Biochemist: The target is a DUF3598 domain-containing protein, with this sequence: MSGIREGMPVLARHAGEWEGEYIHVDPDNNLIDRHRSHLQCKLPDDGPYAYYQINTYIWDDGRKEEIHFPATYRDGQIWWDTDRIDGRAWEIDPRTVCLTWTRKDMPGAYLYEMIQLSEDGNDRARTWHWFENDKLFKRTCITERRVK

The starting minibinder is: MMWYKEEYFDKIKEAIFELIKEKGIKDYEVEEKEDALKVRIHIDGSSVVILLEKDEDGDALLETISPDNGRDAFKFMTALKKKIAKVLGLPNPI

Structural biologist: Every structure and outcome here is a model's prediction, not an experimental measurement.

Biochemist: After Y4L/F74Y, how well does this binder bind?

Structural biologist: Probably far less well than the starting design. Originally, Y4 in the first strand rests against target R63, and F74 in the second helix against target D83 and R84. The mutant has no reliable placement, so I can't tell whether the lost ring or the added hydroxyl matters.

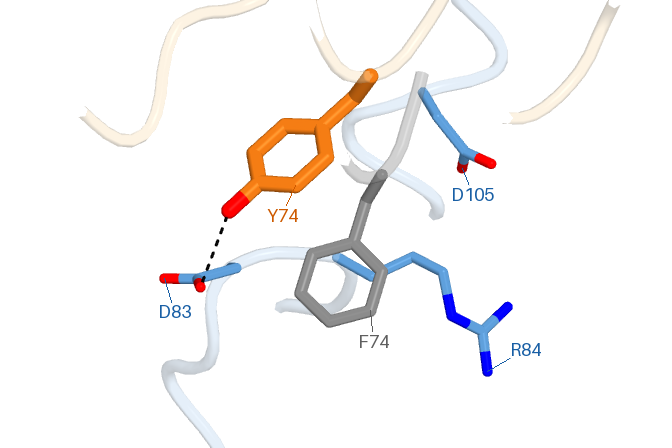
F74Y beside target D83, R84 and D105, with the old side chain gray, the new one orange and target residues blue. Throughout, dashed lines are the polar contacts of just the one model drawn; only those that persist from model to model count as bonds in the text.

Biochemist: Does K81Y/P91K disrupt the binder's association with the target?

Structural biologist: Yes, severely, in the prediction. Helix residue K81 forms a salt bridge with target E65, which neutral tyrosine cannot keep. Loop residue P91 lies against target D33 and hydrogen-bonds through its backbone to target R63. The mutant docks differently, with Y81 on target M114 and K91 grazing target P94.

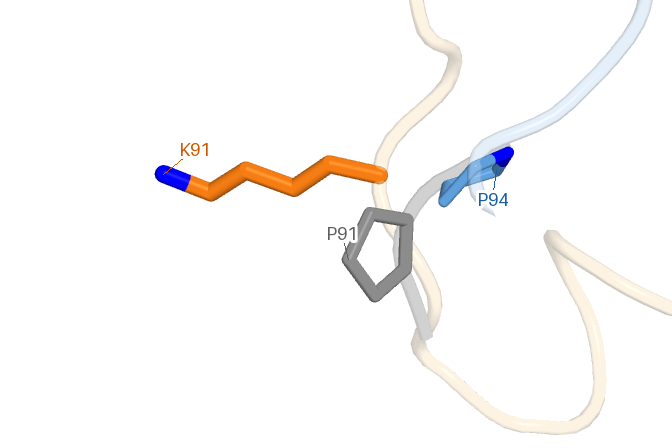
P91K near target P94, with the old binder overlaid on the new pose.

Biochemist: Is binding enhanced by M1N/P91I?

Structural biologist: No, predicted binding is greatly diminished. N1 keeps the backbone hydrogen bond to target E66, but I91 loses target D33 and only brushes target R63. The binder shifts, and its terminal I94 loses a backbone bond to target K138. Proline's rigidity may help shape this tail.

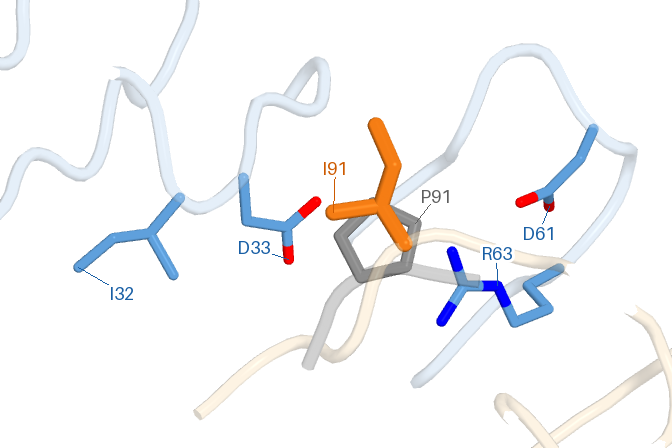
P91I with target I32, D33, D61 and R63.

Biochemist: Does M2T/F74L enhance binding?

Structural biologist: No, it reduces predicted binding. M2, in the first strand, spans target R63, K64 and E65, whereas the shorter threonine reaches only R63. L74 keeps target D83 but trades target R84 for K104 and D105. Reduced coverage by either side chain could be responsible.

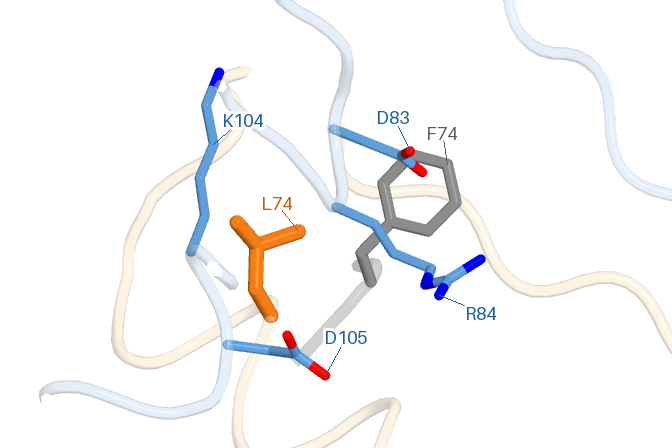
F74L with target D83, R84, K104 and D105.

Biochemist: Does K5R/K81V strengthen or weaken the complex?

Structural biologist: It is predicted to weaken it. Loop residue K5 normally touches target G62. Here the binder sits differently, with R5 salt-bridged to target E119 and V81 against target I92, T96 and M114. Both mutants lacking K81 relocate, hinting that its pairing with target E65 helps position the binder.

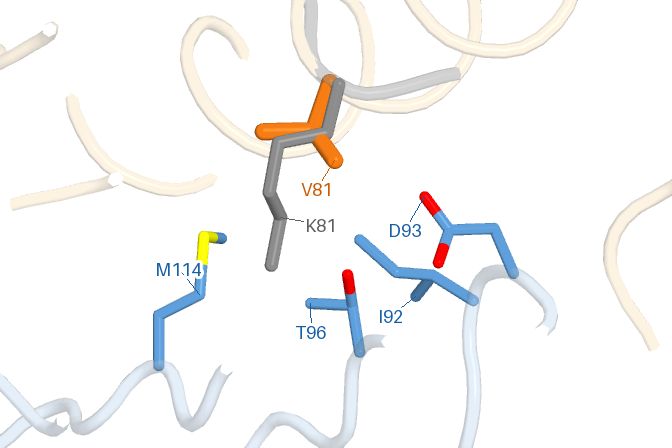
K81V with target I92, D93, T96 and M114, the old binder overlaid on the new pose.

Biochemist: How well does the binder do with W3R/Y4W?

Structural biologist: Probably much worse. W3 pairs its backbone with target K64 and lies across target K64, E65 and E66, while Y4 covers target R63. Their flat rings plausibly suit the hydrocarbon stems of these charged side chains. The model finds no dependable arrangement for the mutant, so there are no new contacts to compare.

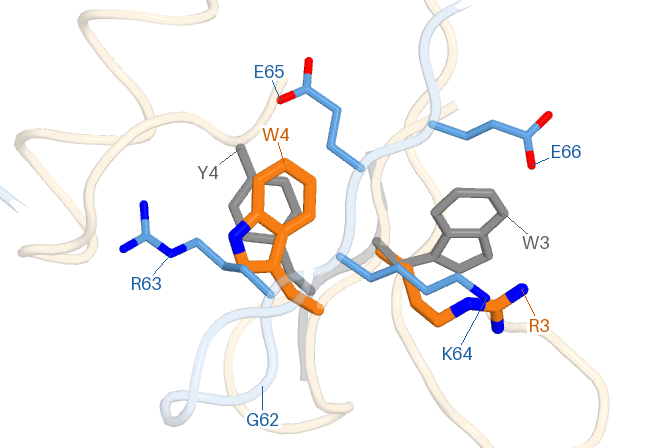
W3R/Y4W overlaid on the earlier pose, beside target G62, R63, K64, E65 and E66.

Biochemist: Does I65F/I94H disrupt association?

Structural biologist: No, predicted association is promoted, and this becomes the current lead. Binder position 65, in the fifth strand, has no consistent target contact either way. I94 touches target M106 and bonds through its backbone to target K138. H94 instead nestles against target H24 and K138, hydrogen-bonding to target D33 and K138. A ring that can donate and accept hydrogen bonds seems suited to this polar spot, though F65 might contribute through the fold.

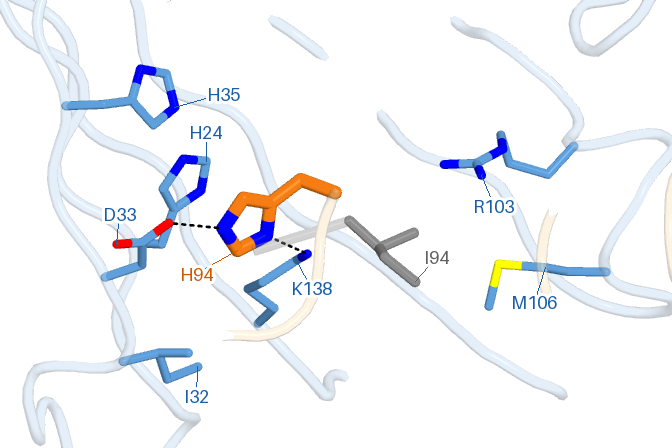
I94H with target H24, I32, D33, H35, R103, M106 and K138.

Biochemist: Is binding enhanced by W3E/H94L?

Structural biologist: No, it is expected to fall far below the current lead's. E3 retains the backbone pairing with target K64 but loses contact with target E66, and brings negative charge toward acidic residues. L94 gives up histidine's hydrogen bonds and only skims target R103 and K138.

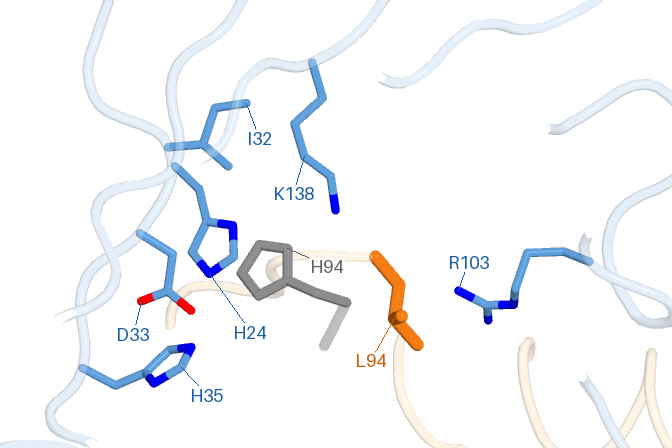
H94L with target H24, I32, D33, H35, R103 and K138.

Biochemist: Does K5T/H94W improve binding?

Structural biologist: No, the model predicts a reduction. T5 still touches target G62. W94 lies against target R103, W130, F137 and K138, but lacks histidine's hydrogen bonds to target D33 and K138. Bulk apparently doesn't replace that polar fit, although K5T could share the cost.

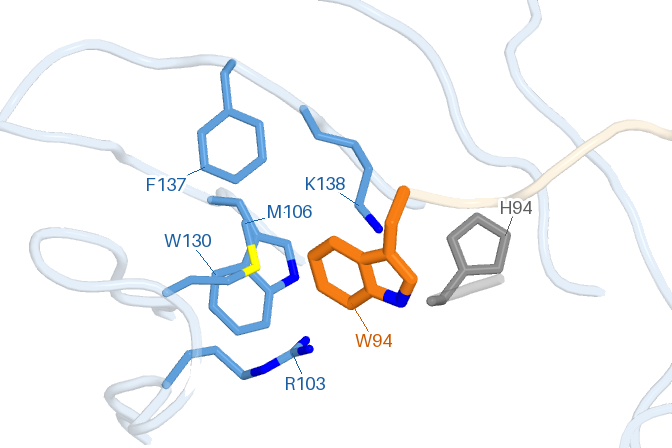
H94W with target R103, M106, W130, F137 and K138, the old binder overlaid on the new pose.

Biochemist: Does I43V/K75R strengthen or weaken the complex?

Structural biologist: It strengthens the modelled complex, so the current lead now carries both changes, along with I65F/I94H. Position 43, in the binder's third strand, makes no regular target contact. Helix residue K75 rests on target D105 and P107, whereas R75 keeps D105 and hydrogen-bonds to the backbone of target K104. Arginine's longer reach and extra donors may suit this loop, but I43V isn't tested separately.

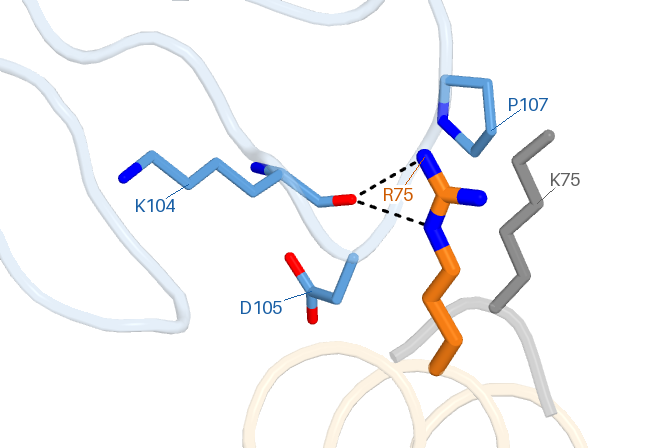
K75R with target K104, D105 and P107.

Biochemist: After N69K/P91I, how well does it bind?

Structural biologist: Probably far less well than the current lead. Loop residue N69 has no lasting target contact, and K69 scarcely reaches target D83. I91 keeps the backbone bond to target R63 but loses proline's contact with target D33.

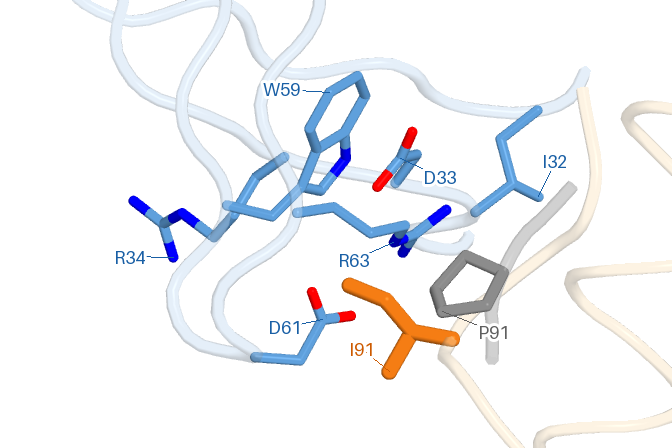
P91I with target I32, D33, R34, W59, D61 and R63.

Biochemist: Does L61T/P91I disrupt association?

Structural biologist: Yes, the predicted disruption is large. Binder position 61, in the fifth strand, has no stable target contact before or after. I91 retains both of proline's contacts, while H94 loses its packing against target D33 and its backbone bond to target R103. That hardly explains so large a drop; a looser tail or a less stable fold might.

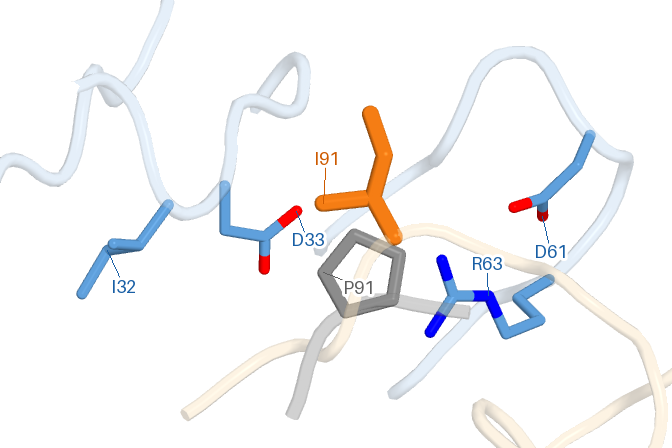
P91I among target I32, D33, D61 and R63.

Biochemist: Is binding enhanced by N69K/N92P?

Structural biologist: No, it is essentially unaltered in the prediction, and the current lead stays. K69 gains a salt bridge with target D83, but R75 loses its bond to the target K104 backbone, perhaps offsetting it. Tail position 92 just grazes target D33 with either residue. Since N69K is tolerated here, P91I is the likelier culprit in their earlier pairing.

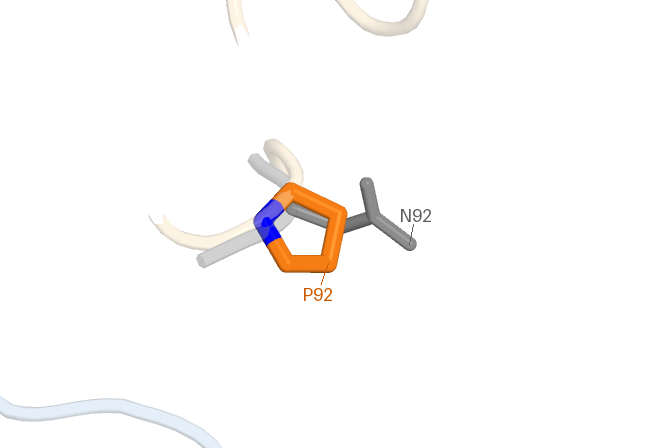
N92P, with no target residue close enough to be drawn.

Biochemist: Does M1Y/K5N enhance binding?

Structural biologist: No, it sharply reduces predicted binding. Y1 keeps the backbone bond to target E66, and N5 swaps contact with target G62 for a hydrogen bond to the target D61 backbone. Meanwhile, M2 loses target R63 and W3 loses target E65. The strand may sit less snugly, but the contacts don't single out either change.

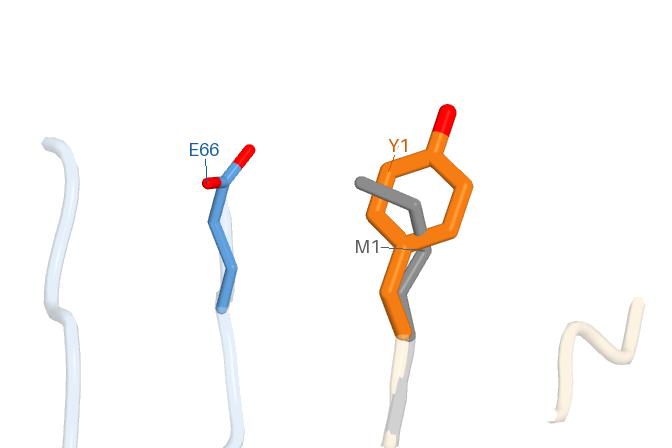
M1Y beside target E66.

Biochemist: Does M2D/K5M strengthen or weaken the complex?

Structural biologist: It weakens it greatly, by prediction. M2 lies along target R63 and E65, while D2 puts a negative charge near E65, where repulsion is plausible. M5 leaves target G62, makes only glancing contact with target D61, and removes a positive charge near that acid.

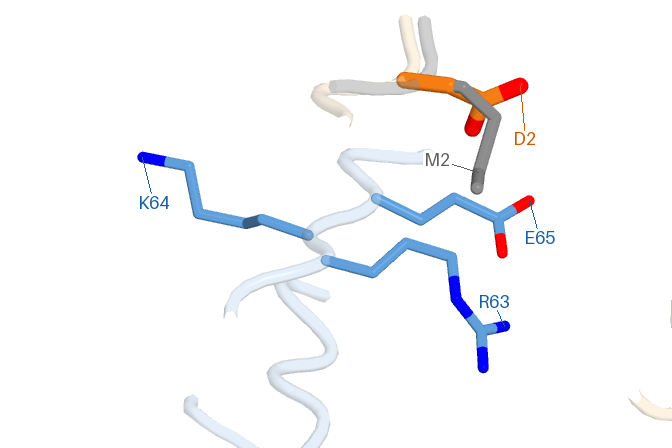
M2D with target R63, K64 and E65.

Biochemist: Which design is best overall, and what does this target want?

Structural biologist: The best predicted design carries I43V/I65F/K75R/I94H and has a confidently modelled interface: MMWYKEEYFDKIKEAIFELIKEKGIKDYEVEEKEDALKVRIHVDGSSVVILLEKDEDGDALLETFSPDNGRDAFRFMTALKKKIAKVLGLPNPH

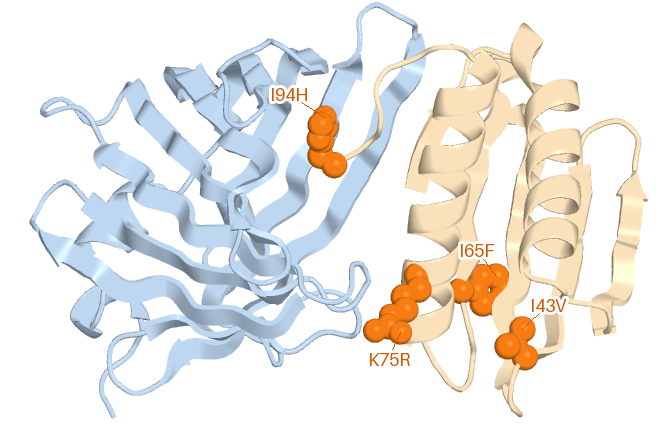
The final complex, with the target pale blue, the binder pale orange and side chains that differ from the start as orange spheres.

Structural biologist: The predictions favor a binder that holds the target in three places. Its first strand pairs backbones with target K64 and E66, while M2, W3 and Y4 lay long or aromatic side chains over target R63 through E66, and K5 touches target G62. Its second helix sets aromatic F74 against target D83 and R84, hydrogen-bonds R75 and T78 to target K104 and D105 respectively, and pairs positive K81 with target E65. Its tail places L90 and rigid P91 by target R63, with the polar ring of H94 bonding to target D33 and K138.

The predictions argue against acids at binder positions 2 and 3, neutral replacements for K81, losing P91, and leucine or tryptophan at 94. Because every mutant carries two changes, these preferences remain inferences, with the case for keeping P91 recurring across several pairings.